# Designing a nanobody against a bacterial KANL3/Tex30 hydrolase-like protein

The target is a bacterial protein containing a KANL3/Tex30 alpha/beta hydrolase-like domain, and the sequence used may cover only that domain.

Target sequence: MTSLAAAAEPLPRVRGIVFFGFPLHRPGTPGTDRAEHLSDVTIPMLFLQGTRDKLADLNLLQPICSKLKATLHIIDGGDHSFNVRKSADKTMDDAYDEMAEVVARWAKG

The binder is a 112-residue nanobody (VHH), numbered sequentially along its chain rather than by an antibody scheme.

Starting binder: EVQLVESGGGLVQAGGSLRLSCVASGITLDPFTTAWYRQPPGNERDWVATIQRKTEIYADSVKGRFTVSRDNAKNTLYLQMNSLEPEDTATYYCWDDFRQIWGQGTLVTVSS

The site centers on a target strand, T71 to I74, with nearby loops. Helical surfaces flank it, one running from L58 to S66 and the other from E98 to W106. All structures and binding effects here come from computation, not experiment.

Each variant is built on, and compared with, the best design so far, called the reference. Target residues are identified as such, and all others belong to the binder.

## T50L + I57H

T50L + I57H, both in CDR2, is predicted to be strongly deleterious. In the starting design, T50 hydrogen-bonds to target Q62 and I57 rests against target L58. The variant cannot be placed reliably on the target. A polar histidine may suit that leucine neighbor poorly, but the two swaps cannot be separated here.

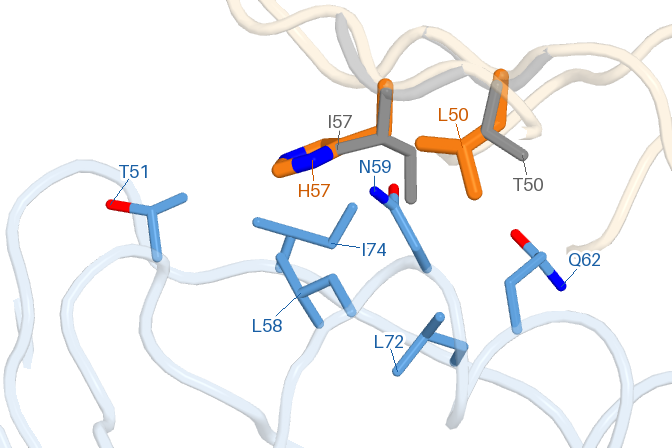
T50L + I57H laid onto the earlier pose near target L58 and Q62, with old side chains gray, new ones orange and target residues blue. The close-ups each come from a single predicted structure, whose polar contacts are dashed; the text counts only contacts that most of the models share.

## I57L

I57L outperforms in silico and becomes the reference. Leucine keeps the hydrophobic contact with target L58 and also reaches target N59, which W47 stops touching. The Y58 backbone gains a hydrogen bond to target N59, and F32 now meets target H73. Moving the side chain's branch one carbon outward probably improves the fit against this helix.

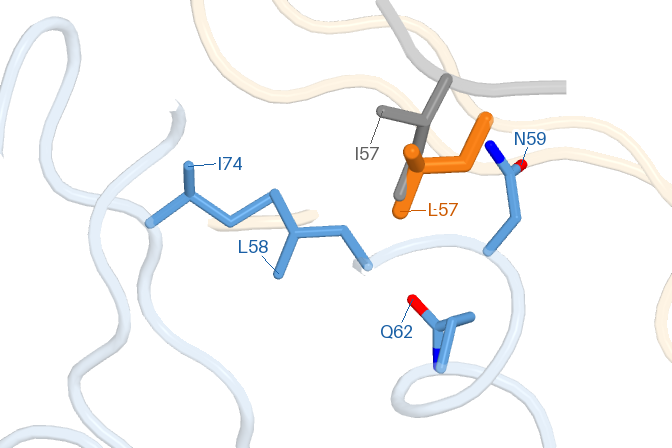
I57L beside target L58, N59 and Q62.

## T55I

T55I is predicted to be neutral, so it is not kept. Like threonine, isoleucine at this CDR2 position touches target T51 and I74, and it adds target D76. The extra contact may be offset elsewhere, as F32 leaves target H73 and R53 loses a salt bridge to target E98.

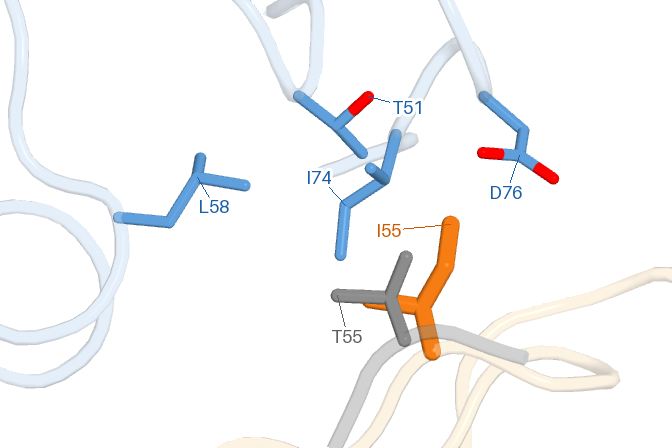
T55I among target T51, I74 and D76.

## T55I + D97N

T55I + D97N also leaves predicted binding about level, and the reference stands. In CDR3, D97 lies against target T71 and hydrogen-bonds to the backbone of target L72. Asparagine preserves both interactions and adds a bond to the backbone of target A70, although Q52 loses its bond to target H73. Since T55I alone is neutral, the negative charge at 97 seems dispensable.

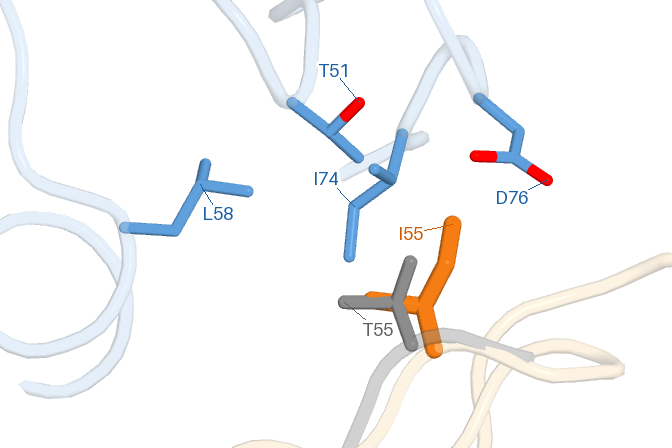
The T55I swap of this pair, near target T51, I74 and D76.

## F98Q

F98Q brings a large predicted loss. The CDR3 phenylalanine lies against target R105 and W106, whereas glutamine only grazes the arginine. The R53 salt bridge and the Y58 backbone bond also disappear. An aromatic ring offers a broad face to arginine and tryptophan, which a flexible amide probably cannot replace.

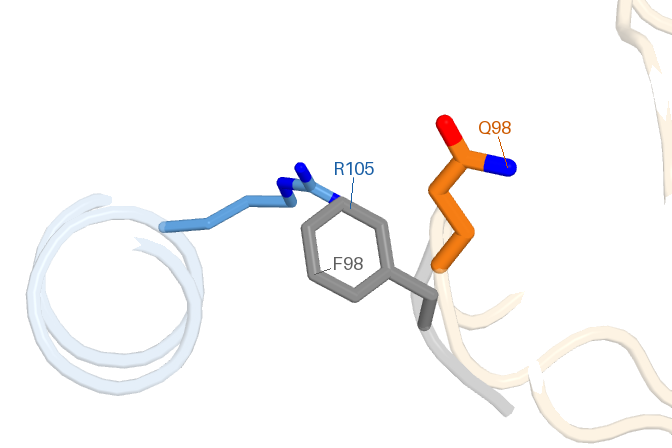
F98Q near target R105, with the old binder laid onto the new pose.

## F32W + T50E

F32W + T50E is computed to be highly unfavorable. In the reference, F32 in CDR1 touches target H73 and R105, while T50 bonds to target Q62. The variant has no dependable binding pose. A larger ring could crowd the site and a new charge could be costly to bury, but neither swap is tested alone.

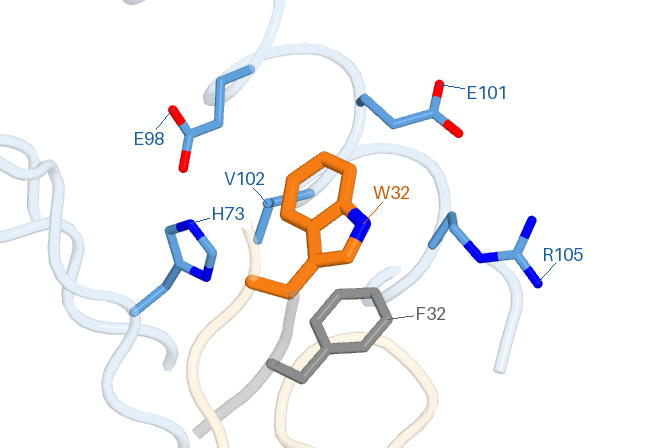
F32W near target H73, V102 and R105.

## Q100N

With Q100N, the nanobody is expected to be a much weaker binder. Q100 in CDR3 only brushes target K69, A70 and T71, and the shorter asparagine holds no consistent contact. The binder repositions, pulling F32 from target H73 and R105 and breaking T33's bond to the backbone of target L72. Glutamine's light contacts do not explain so large an effect.

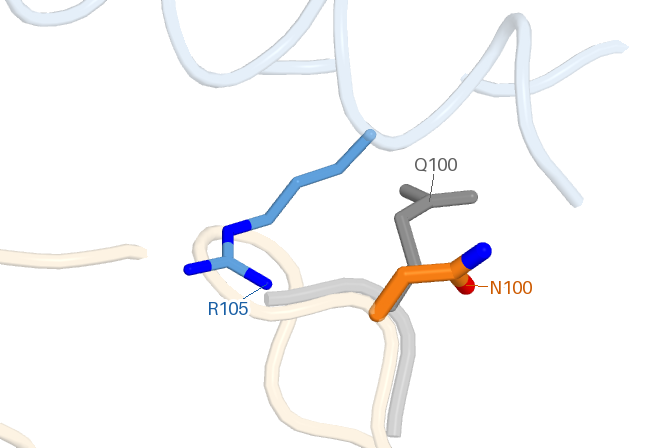
Q100N with target R105 drawn and the old binder laid onto the new pose.

## Q52P

Q52P underperforms badly in silico. Q52 in CDR2 lies along target H73 and I74, hydrogen-bonding to the histidine and to the isoleucine's backbone. Proline touches target T51 and I74 but makes neither bond, and framework Y37 loses its bond to target S66. The strand likely needs a polar partner here, and proline may also distort the loop.

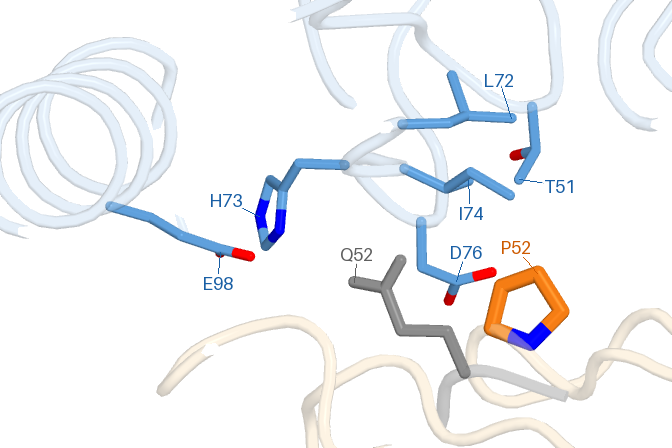
Q52P beside target T51, H73 and I74.

## T55L

T55L is predicted to be deleterious. Leucine keeps target I74 but lets go of target T51, and the binder settles differently, with F32 away from target H73 and R105. Threonine and the tolerated isoleucine both branch at the beta carbon, so that shape may matter more than polarity here.

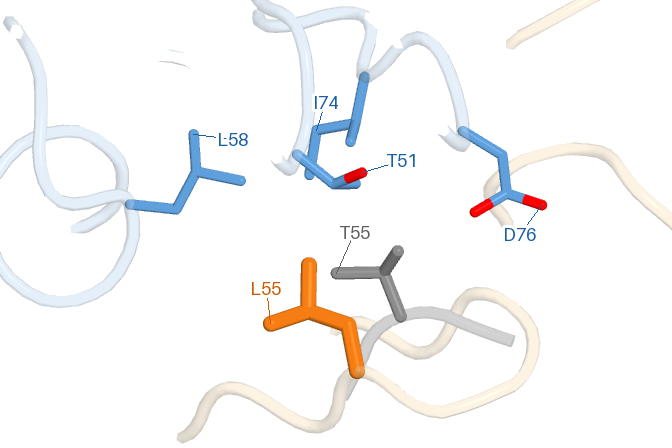
T55L near target T51 and I74.

## Q52L + F98W

Q52L + F98W gives a steep predicted loss. Leucine touches target I74 and D76 but gives up glutamine's hydrogen bonds. Tryptophan spreads across target H73, E98, E101, V102 and R105 while leaving target W106, and the binder moves, displacing F32. Either swap could be responsible, and the broader contact does not guarantee a better fit.

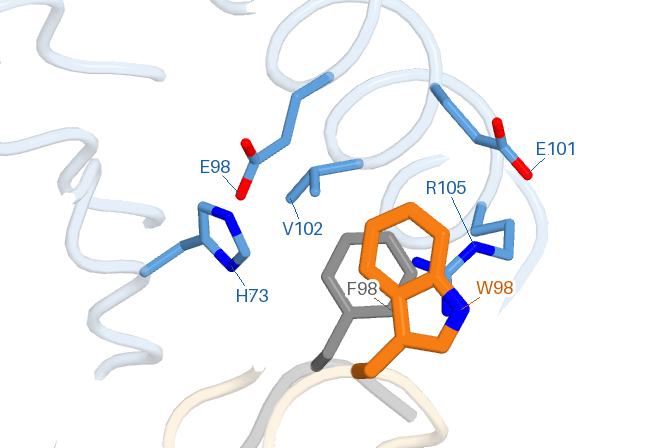
F98W near target H73, V102 and R105, with the old binder laid onto the new pose.

## Y58W + F98Q

Y58W + F98Q is computed to be unfavorable. Position 58 in CDR2 bonds to target N59 through its backbone, and tryptophan retains that bond. Q98 again only skims target R105 and misses target W106. The loss is milder than with F98Q alone, so Y58W may compensate in part.

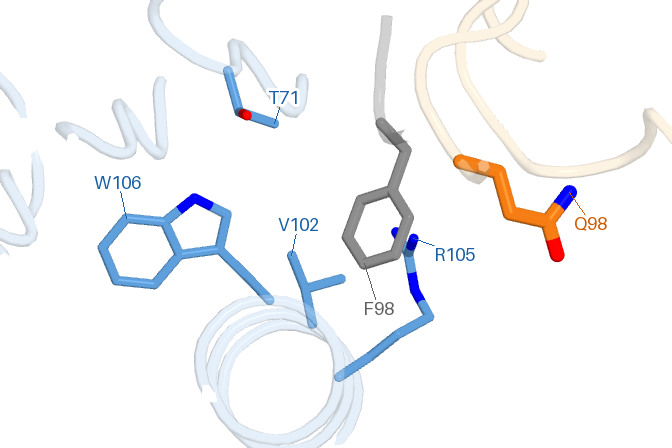
F98Q near target V102, R105 and W106.

## F32T

F32T underperforms in silico. The ring spans target H73 and R105, but threonine makes no lasting contact, probably because it is too short. Nearby, T33 loses its bond to the backbone of target L72 and Q52 no longer lies against target H73, suggesting that the ring helps seat its neighbors.

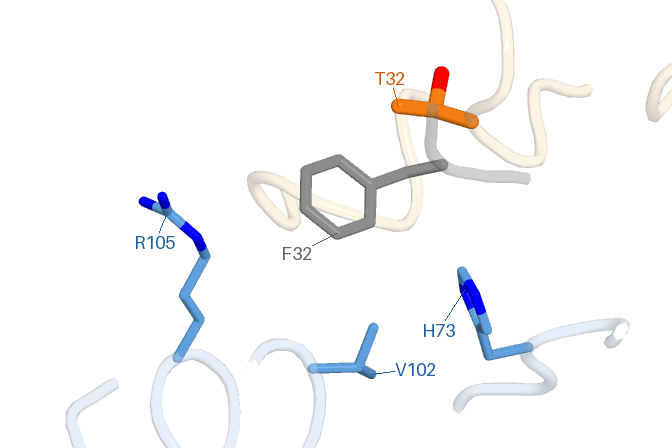
F32T facing target H73, V102 and R105.

## F32I + Y58F

F32I + Y58F is expected to be a weaker binder. Isoleucine, like threonine, fails to hold target H73 or R105, while F58 keeps the backbone bond to target N59. The contacts point toward position 32, where hydrophobicity alone seems insufficient, though Y58F could contribute.

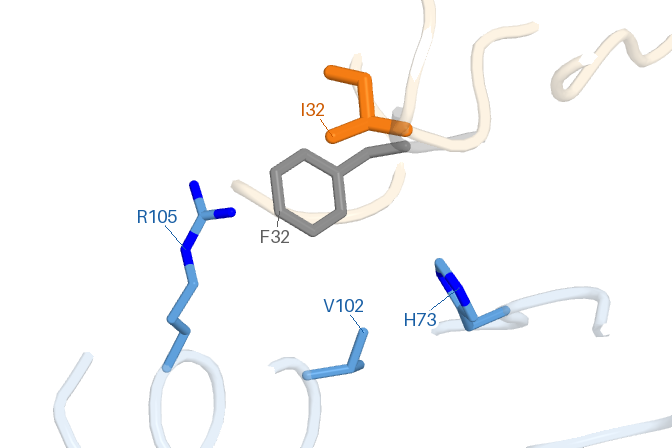
F32I facing target H73, V102 and R105.

## D97N + F98Q

D97N + F98Q is predicted to be severely deleterious. N97 preserves aspartate's contacts with target T71 and L72. Q98 now hydrogen-bonds to target R105 but still misses target W106. Because F98Q alone incurs a similar loss, the missing ring is the likelier cause, and the new bond does not make up for it.

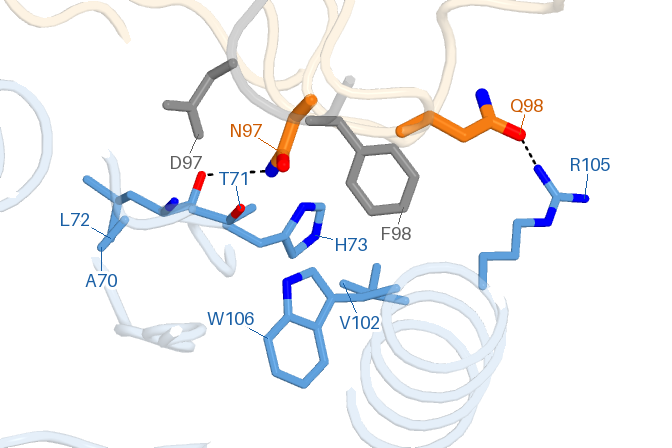
D97N + F98Q near target T71, L72, R105 and W106.

## P31L + D97W

For P31L + D97W, the predicted loss is large. Leucine in CDR1 brushes target H73 much as proline does. Tryptophan contacts target T71, H73 and V102 but forfeits the bond to the backbone of target L72, while F32 and Q52 lose their packing against target H73. Crowding at the strand is plausible, although P31L may share the blame.

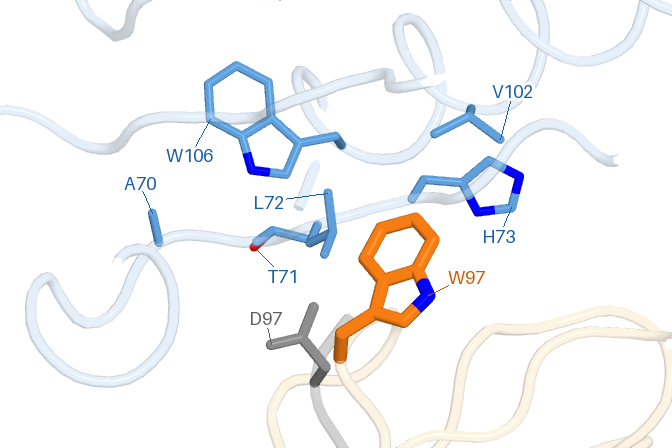
D97W among target T71, L72, H73 and V102.

## T33A + T50L

T33A + T50L is predicted to be beneficial and becomes the reference, with I57L retained. Alanine in CDR1 gives up threonine's bond to the backbone of target L72, keeping only faint contact. L50 still rests against target Q62, without a hydrogen bond. Burying nonpolar groups may be cheaper here than burying hydroxyls, but neither swap can take sole credit. The result also suggests that the loss with T50L + I57H arises from the histidine or from that pairing.

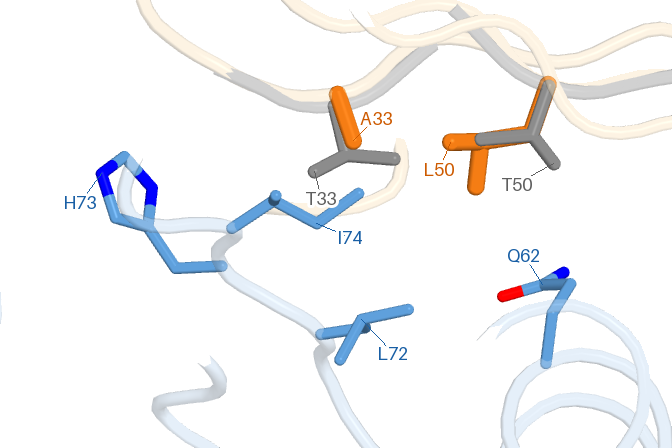
T33A + T50L near target Q62 and L72.

## P31I

P31I is computed to be unfavorable against the updated reference. Isoleucine keeps proline's glancing contact with target H73 and adds one with target E98. These contacts do not explain the loss, though proline's rigidity may help shape CDR1 next to F32.

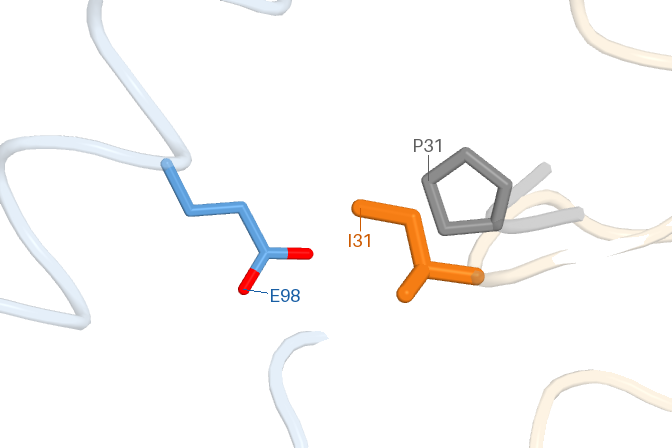
P31I near target E98.

## D97S + Q100N

D97S + Q100N underperforms by a wide margin in silico. Serine sits loosely by target T71 and L72, apparently too short to keep aspartate's bond to the strand backbone. N100 grazes only target K69, losing target A70 and T71. Q100N alone is already very costly in the earlier reference, so serine's share is uncertain.

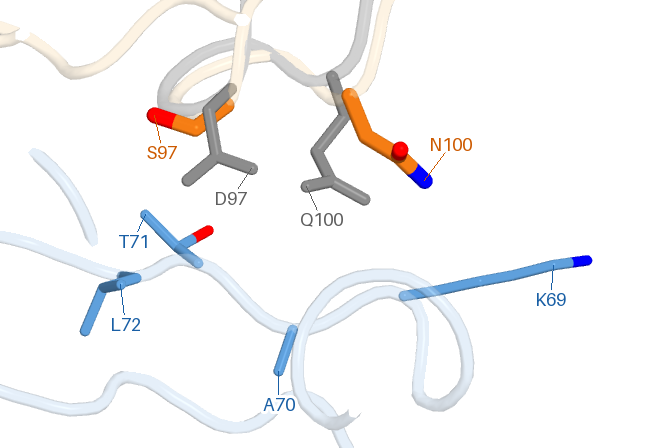
D97S + Q100N along target K69, A70, T71 and L72.

## P31I + D97N

P31I + D97N is a predicted loss. I31 again brushes target H73 and E98. N97 keeps the bond to the backbone of target L72 and lies against target T71, while Q52 loses its packing against target H73. The outcome resembles P31I alone, consistent with asparagine being tolerated at 97.

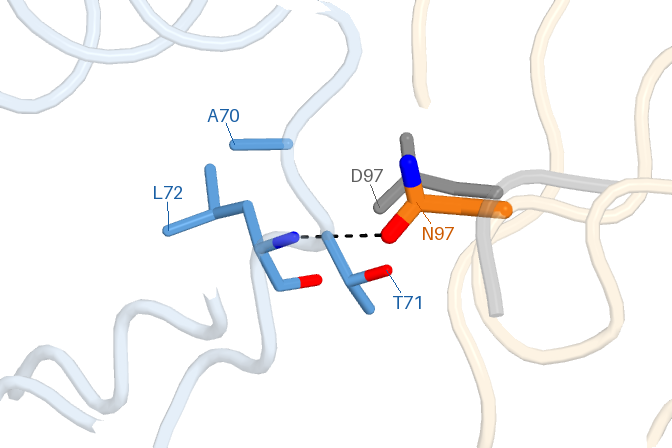
D97N beside target A70, T71 and L72.

## The final design

The best design carries T33A + T50L + I57L. It is predicted to bind far better than the starting nanobody, with a confidently modelled interface.

Final binder: EVQLVESGGGLVQAGGSLRLSCVASGITLDPFATAWYRQPPGNERDWVALIQRKTELYADSVKGRFTVSRDNAKNTLYLQMNSLEPEDTATYYCWDDFRQIWGQGTLVTVSS

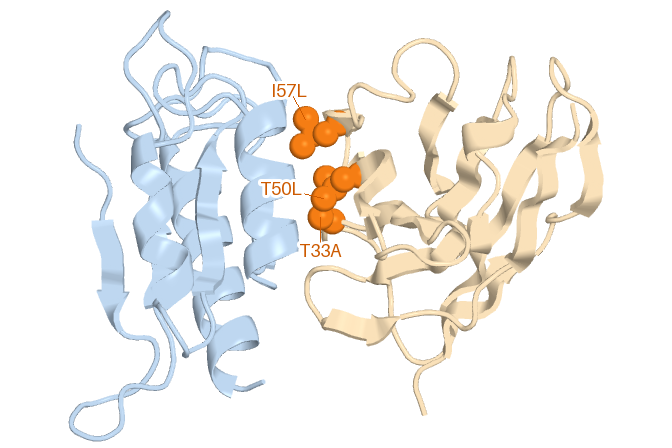
The final complex, with the target pale blue, the binder pale orange and side chains that differ from the start as orange spheres.

## What this target wants from a binder

Along the target strand, the predictions favor polar side chains that reach its backbone: glutamine at 52 for target H73 and I74, and aspartate or asparagine at 97 for target L72. On one flank they favor phenylalanine at 32, against target H73 and R105, and at 98, against target V102, R105 and W106. R53 adds a salt bridge to target E98, though it also sits near the like charge of target K90.

On the other flank, they favor leucine at 57 against target L58 and Q62, and leucine at 50 paired with alanine at 33. Framework Y37 and W47, never swapped, cover target Q62, P63 and S66. Position 55 appears to need a beta-branched side chain beside target I74, and P31 and Q100 are worth keeping despite their slight contacts.

The predictions argue against smaller nonaromatic residues at 32 or 98, removing the amide at 52, leucine at 55 and shortening Q100. Tryptophan at 32, 97 or 98, glutamate at 50 and histidine at 57 also call for caution, although each appears only within an unfavorable pair.